Side-chain replacements in a minibinder against an Actinoplanes regularis PH domain-containing protein

The starting design is a 74-residue minibinder that lays its first strand and a helix against a PH domain-containing protein from Actinoplanes regularis. Everything here, structures and outcomes alike, is computed, so real binding may differ.

Target sequence: MHDGKTDGDSFTTRGGVAFVDRAATPQRLEPAPAGGWYVTWPFARLRVDAHGVEIASMFGDVTVTRDNLVSISRFRRVPVLSDGFKFVVADRDDAVVFWALNPSTVLRRLREHHWPVRGDA

Starting binder: QSLFDNPAAVDANGKDLLLILVFERKGDNLYVYMKMKKGKKVKKKTLVVPVKDEDEEDLLLRAMRRAFEVYKAQ

A model of the two together, with the target as the first chain:
Amino acid sequence: MHDGKTDGDSFTTRGGVAFVDRAATPQRLEPAPAGGWYVTWPFARLRVDAHGVEIASMFGDVTVTRDNLVSISRFRRVPVLSDGFKFVVADRDDAVVFWALNPSTVLRRLREHHWPVRGDA
Amino acid sequence: QSLFDNPAAVDANGKDLLLILVFERKGDNLYVYMKMKKGKKVKKKTLVVPVKDEDEEDLLLRAMRRAFEVYKAQ
């Protein structure tokens, strides 16, 4: 993997995505001020490597970097019908939640690349 | 299993379904059957998206982004 350090050390998975208020919690899911868009699995994509986290969907791309990251938190709704991760970055007014079918794998991959993940939002 | 076998549901934080997309590939074209709700109005529209030299994931993203722009223009 000599040509691309991130190629062999990159994780990609499909999920859903929602844009929410920065203060949203799983119990009080408030839409993003400019529009609270949501799409189901498998129409969003998460890519994680040492350089960043990319969340791609029909609504555009969200790029998370070490420089713009404010927080990553676990975003679980009960009963456990959806399990996700809320990303807050400095250059956006909203937050993005990525919903995963494989949340344990996503958490592990985030932590392996030293992306800090807090408990519930 | 094809990504196009799954209908897409797009809404504003679960209040109402705002856009439902159903996909059908017919040869060199991807047909996107849109059901759109804007306020109290419900509209249906079919988009025809030409297939380029691209994988299924790239085609899907391109088609969905076009559908979203069409929806917003309504």

Binder A9, D11 and N13 form backbone hydrogen bonds with target T40, Y38 and G36, respectively. On the helix, binder L60, M64, F68 and Y71 cover a hydrophobic patch made of target W37, F43, M58 and F59. Binder E57 forms salt bridges with target R14 and R45, as does binder R65 with target D61. Every replacement below is in the binder, and each variant is built on and compared with the running best, initially this design.

1. The predicted binding call for V10→A with D11→I is a large loss. Beforehand, V10 rests against target V39, M58 and F59, and D11 pairs with the backbone of target Y38. The variant cannot be placed reliably on the target, so there are no new contacts to explain the drop. The starting design stays.

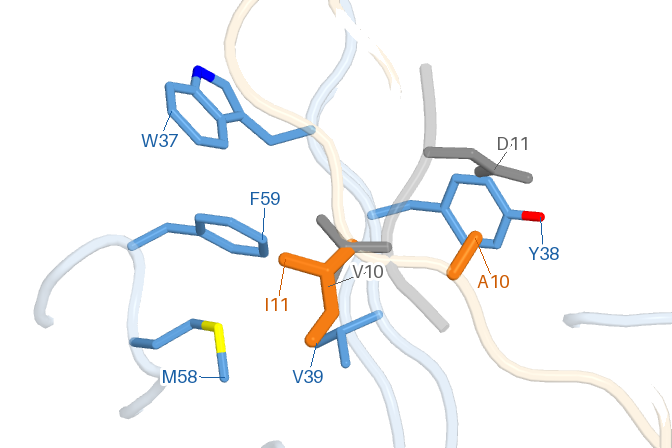
V10→A and D11→I near target W37, Y38, V39, M58 and F59, with old side chains gray, new ones orange and target residues blue. Here and below, any dashes link polar atoms that lie close in one sampled model; the description keeps to bonds found in a majority of the models.

2. Looking at A12→N with M64→I, the computed verdict is strongly unfavorable. A12 only grazes target G36, whereas M64 lies against target F43 and M58. No dependable complex emerges. A rigid, β-branched isoleucine may fit that patch less well than flexible methionine, though the asparagine could also be responsible.

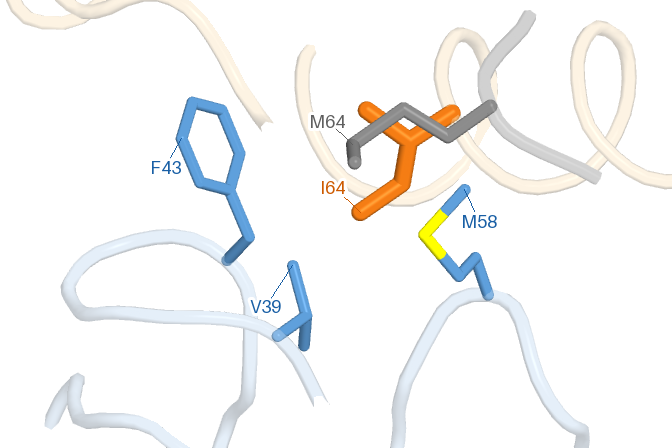
M64→I beside target V39, F43 and M58.

3. In the prediction, D11→Q with L61→Y roughly matches the running best. Q11 keeps the hydrogen bond to target Y38, as one would expect of a bond made by the backbone. Y61 trades leucine's contact with target S57 for target F43 and R45, including a hydrogen bond to the R45 backbone, while binder V10 loses target V39. These shifts may cancel out, and neither replacement is kept.

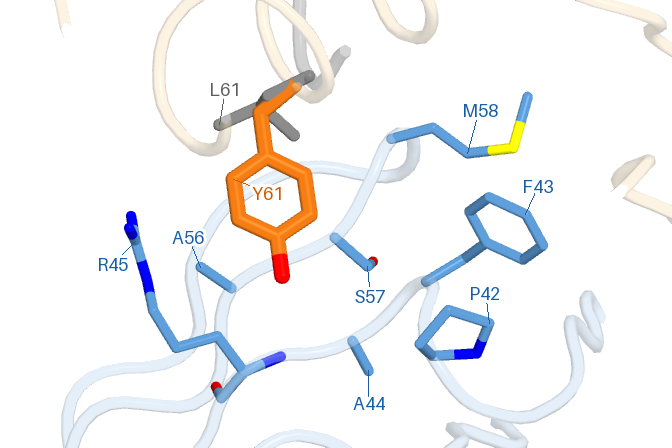
L61→Y among target F43, R45, S57 and their neighbors.

4. For the A8→L and M64→D variant, the interface is predicted to bind far worse. Both original residues touch target F43, and M64 also meets target M58. The new binding arrangement is unresolved. Burying a charged aspartate against these nonpolar groups is probably costly, but the larger leucine is not tested separately.

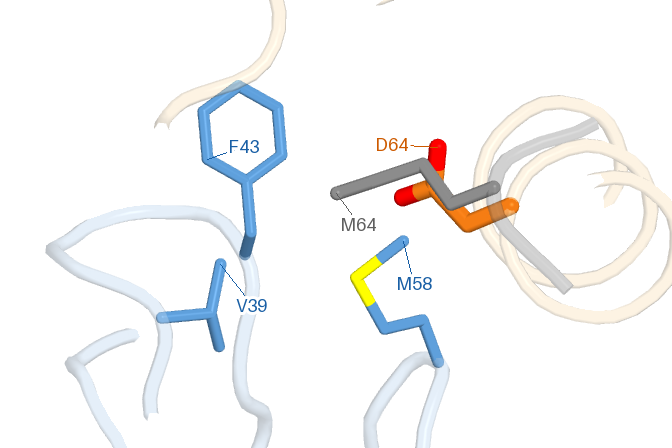
M64→D beside target V39, F43 and M58.

5. L3→P with F68→L seems to hurt modelled binding. L3 sits against target R14 and P42, and F68 spans target W37, M58 and F59. The variant has no trustworthy placement. Losing the aromatic ring could leave that patch poorly covered, and proline could reshape the binder's opening loop.

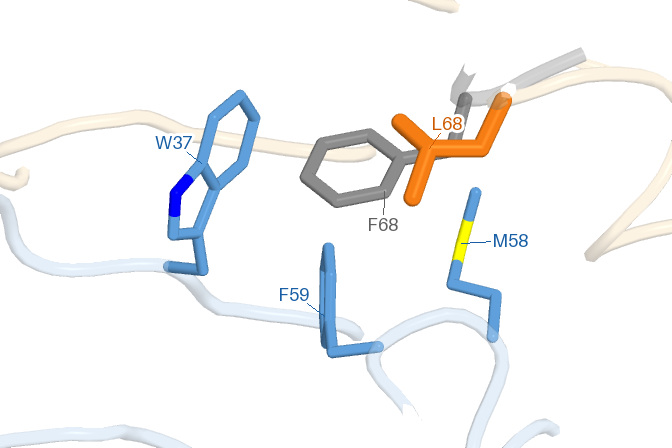
F68→L near target W37, M58 and F59.

6. For V10→A with L17→G, the predicted effect on binding is strongly favorable. The binder shifts: position 10 leaves target V39, M58 and F59 for target F43, and binder A12 takes over M58 and F59. Binder N13 now pairs with the backbone of target Y38, while binder N6 and A8 lose their contacts. L17 has no lasting target contact, and G17 just brushes target W37.

The smaller side chains may let the strand settle into a better register. V10→A also appears in variant 1, so its effect evidently depends on its partner. Both replacements carry forward in the new running best.

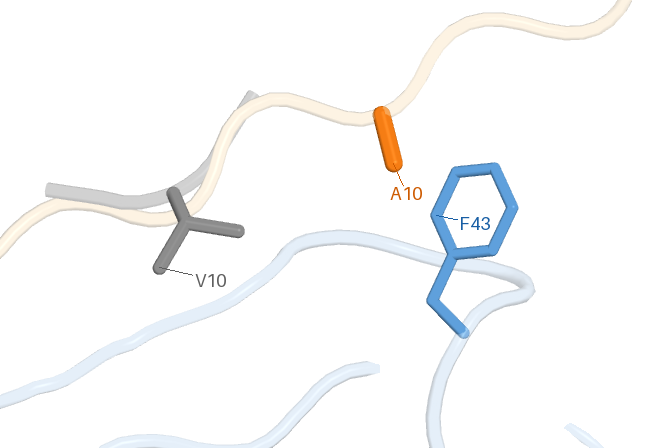
V10→A beside target F43, with the old binder laid onto the new pose.

7. The computed call for N13→A with M64→A is a large loss. A13 retains the backbone bond to target Y38 but no longer nestles against that residue. A64 still reaches target M58 but loses target F43. Both replacements remove contact surface, which plausibly accounts for the drop.

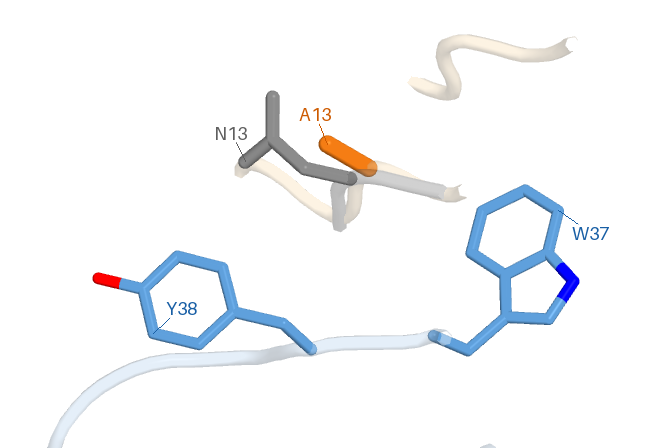
N13→A near target W37 and Y38.

8. With D11→I and N13→V, the predicted verdict is favorable. Position 11 stays peripheral, skimming target Y38 and V39 and now also T40. V13 keeps asparagine's backbone bond and contact with target Y38. So little changes that the contacts hardly explain the gain, although β-branched residues generally suit strands and may steady this one. The pair joins the running best.

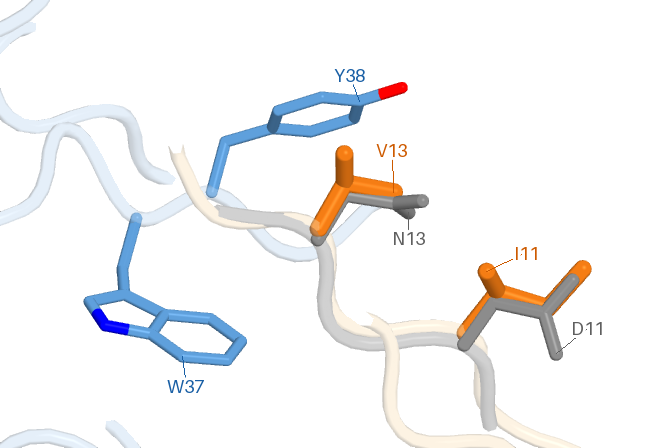
N13→V and D11→I near target W37 and Y38.

9. V13→A with K15→P is predicted to underperform the running best. A13 preserves both kinds of contact with target Y38. P15 touches target G35 and G36 but loses lysine's backbone bond to G35, consistent with proline having no amide hydrogen. Binder I11 gains a backbone bond to target T40 and binder A12 reaches target V39, yet the running best stands.

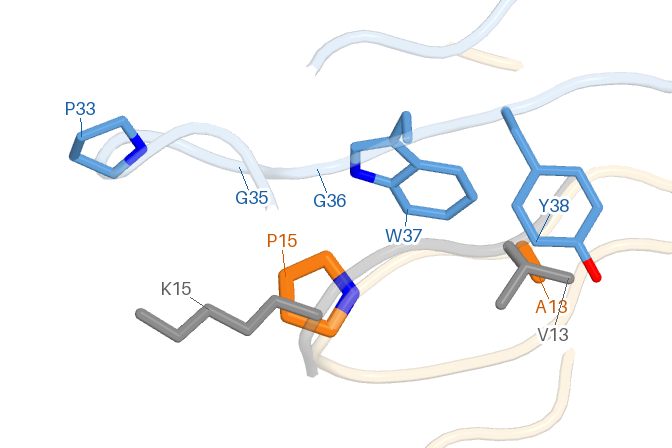
V13→A and K15→P near target P33, G35, G36, W37 and Y38.

10. The V13→A and G14→S variant is expected to bind worse. A13 again holds target Y38. Where glycine lightly skirts target G35, G36 and W37, serine leans on W37, and binder K15 no longer rests against G35. The extra contacts with target T40 and V39 recur. The cost could come from disturbing the end of the strand or from losing valine's strand preference.

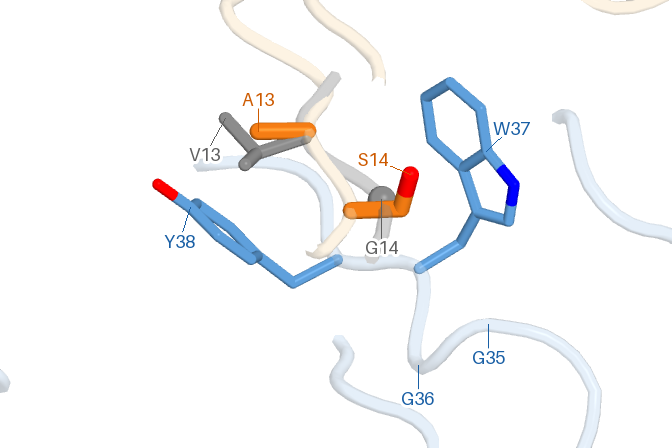
V13→A and G14→S near target G35, G36, W37 and Y38.

11. E57→Y with R65→G seems to hurt predicted binding badly. The pair removes the salt bridges from E57 to target R14 and R45 and from R65 to target D61. R65 also lies along target M58 and G60 and hydrogen-bonds to the backbone of target S57 and G60, which glycine has no side chain to do. No convincing complex forms, plausibly because both charged anchors are gone.

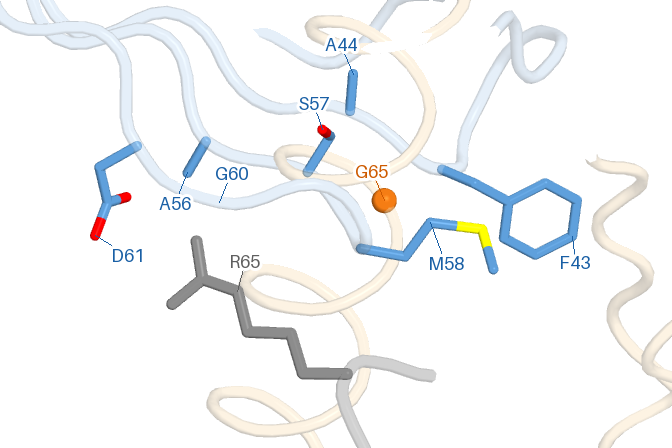
R65→G near target S57, M58, G60 and D61, with the variant laid onto the earlier design's pose.

12. Evaluated together, E57→D and F68→M get an unfavorable binding prediction. D57 keeps the salt bridge to target R14, but its link to target R45 becomes a hydrogen bond involving the backbone. M68 touches target W37, M58 and F59, just as phenylalanine does. Shorter acidic reach or loss of the flat ring may outweigh the contacts that binder I11 and A12 gain with target T40 and V39.

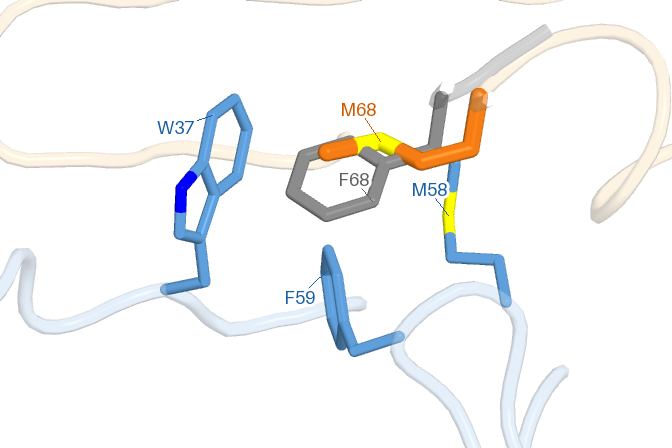
F68→M against target W37, M58 and F59.

13. The modelled call for G14→D with K15→P is a large loss. Of glycine's light contacts, D14 keeps only target W37, and P15 loses its hold on target G35. Binder V13 also loses its backbone bond to target Y38, and binder A12 and Y71 come off target W37, although binder F23 gains target F43. This end of the interface appears to peel away. Since K15→P does less damage in variant 9, the aspartate probably contributes.

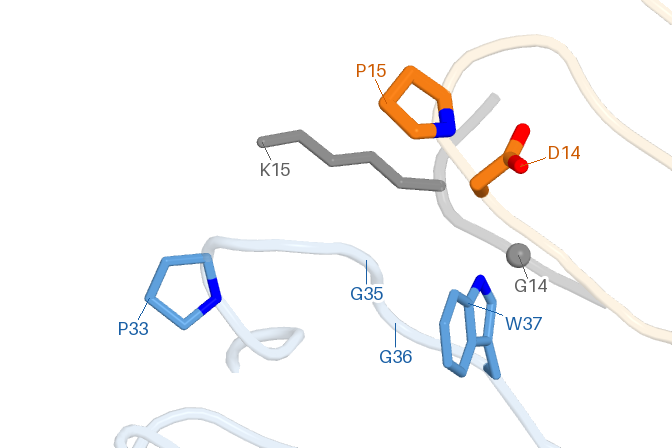
G14→D and K15→P near target P33, G35, G36 and W37.

14. For E57→L with L60→I, the computed verdict is strongly unfavorable. Leucine cannot reproduce glutamate's salt bridges to target R14 and R45, and isoleucine changes the shape that L60 presents to target F43. The binder's position becomes uncertain, so the lost charge is only a likely cause.

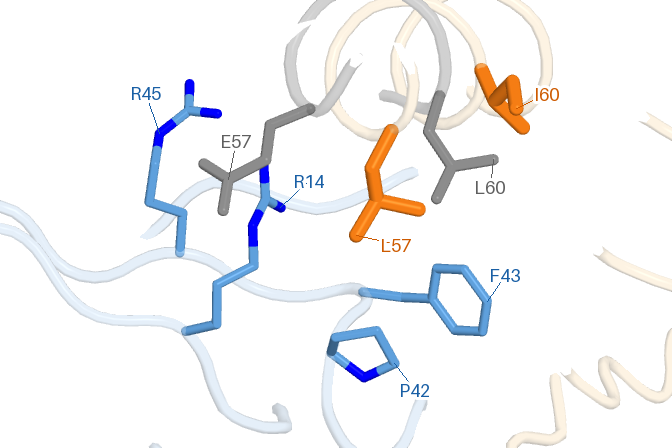
E57→L and L60→I near target R14, P42, F43 and R45.

15. G14→W with R65→Y is predicted to fall far short of the running best. Tryptophan adds great bulk where glycine passes close to target G35, G36 and W37. Tyrosine lacks the charge with which R65 engages target D61. Either could explain why the model finds no reliable fit.

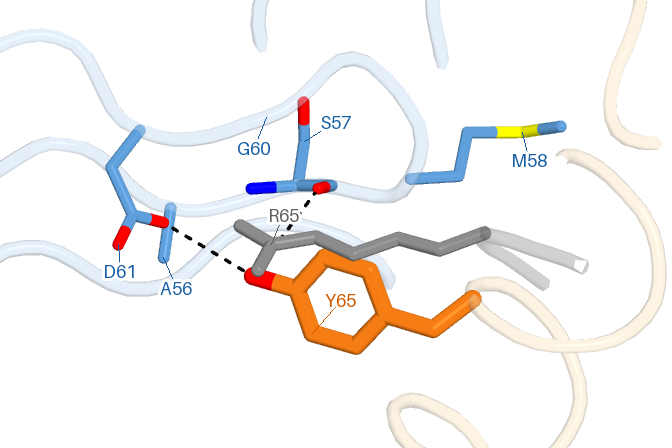
R65→Y near target A56, S57, M58, G60 and D61.

16. For the I11→S and R65→N variant, the interface is expected to bind far worse. S11 remains marginal, keeping faint contact with target Y38 and V39 but not T40. N65 touches target M58 and hydrogen-bonds to its backbone, but gives up arginine's bonds to target S57, G60 and D61. Those losses suggest that the shorter, neutral residue at 65 is the main problem, though serine may also weaken the strand.

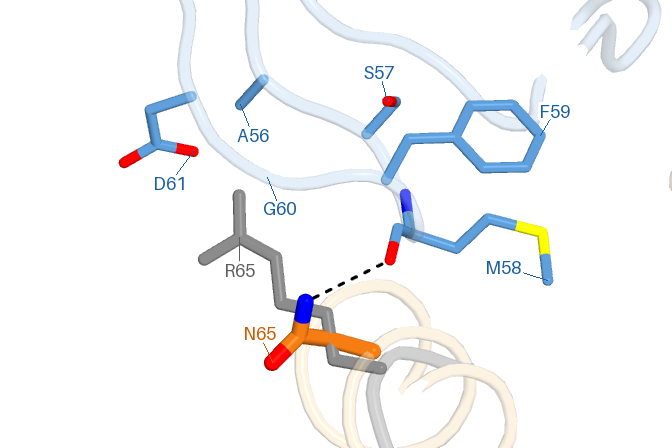
R65→N near target S57, M58, G60 and D61.

17. A9→I with A10→T seems to hurt computed binding severely. Position 9 still only grazes target F43, and position 10 still sits against it. Farther along, binder K15 loses its backbone bond to target G35. Added bulk might nudge the strand out of place, but the local contacts do not account for so large a drop.

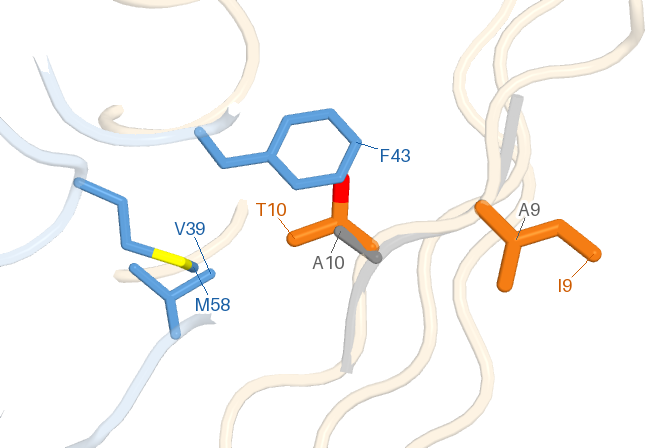
A10→T and A9→I near target V39, F43 and M58.

18. The predicted effect of V13→L with Y71→W on binding is strongly unfavorable. L13 maintains valine's backbone bond and contact with target Y38. W71, however, makes no sustained target contact, whereas tyrosine rests against target W37. The larger ring may not fit there, and leucine may suit the strand less well.

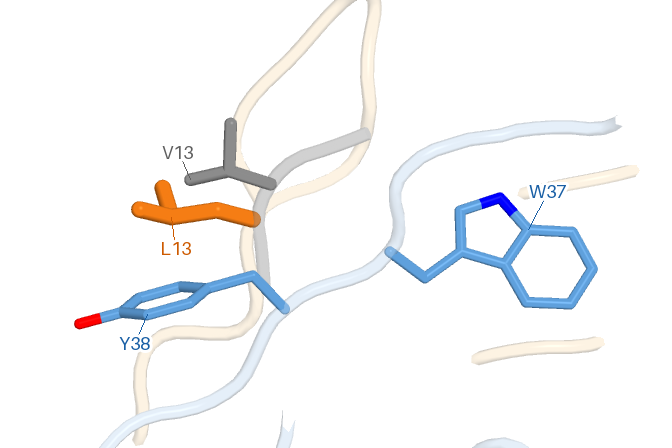
V13→L near target W37 and Y38.

The best design overall is variant 8, which carries V10→A, D11→I, N13→V and L17→G. It is predicted to bind far better than the starting design, with a confidently modelled interface.

Final binder: QSLFDNPAAAIAVGKDGLLILVFERKGDNLYVYMKMKKGKKVKKKTLVVPVKDEDEEDLLLRAMRRAFEVYKAQ

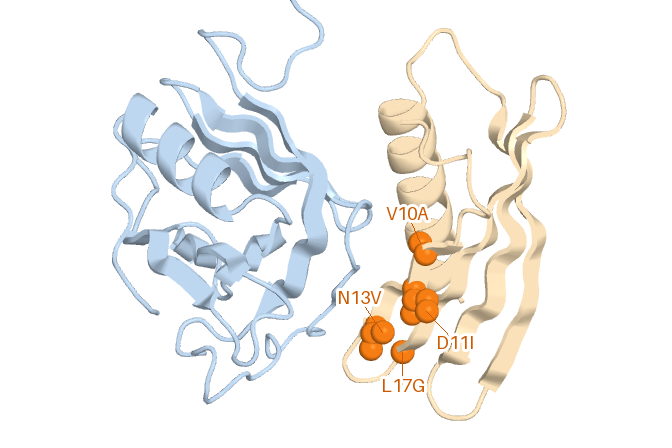
The final complex, with the target pale blue, the binder pale orange and side chains that differ from the start as orange spheres.

Because the replacements all come in pairs, individual preferences are inferences. The predictions favor a binder strand with small residues facing the target's hydrophobic patch: A10 against target F43, and A12 against target W37, M58 and F59. Binder V13 and K15 supply backbone bonds to target Y38 and G35. The best version has β-branched residues at binder positions 11 and 13, and glycine at 14 and 17.

On the binder's helix, the predictions favor hydrophobic L60 and M64 over target F43, with M64 also reaching target M58, and aromatic F68 and Y71 around target W37. Complementary charges flank this patch: binder E57 faces target R14 and R45, binder D58 also pairs with R45, and the long binder R65 reaches target D61. On this evidence, avoid shortening or neutralizing binder E57 and R65, putting charge or a smaller side chain at 64, swapping the rings at 68 and 71, adding a side chain at 14, or placing proline at 15.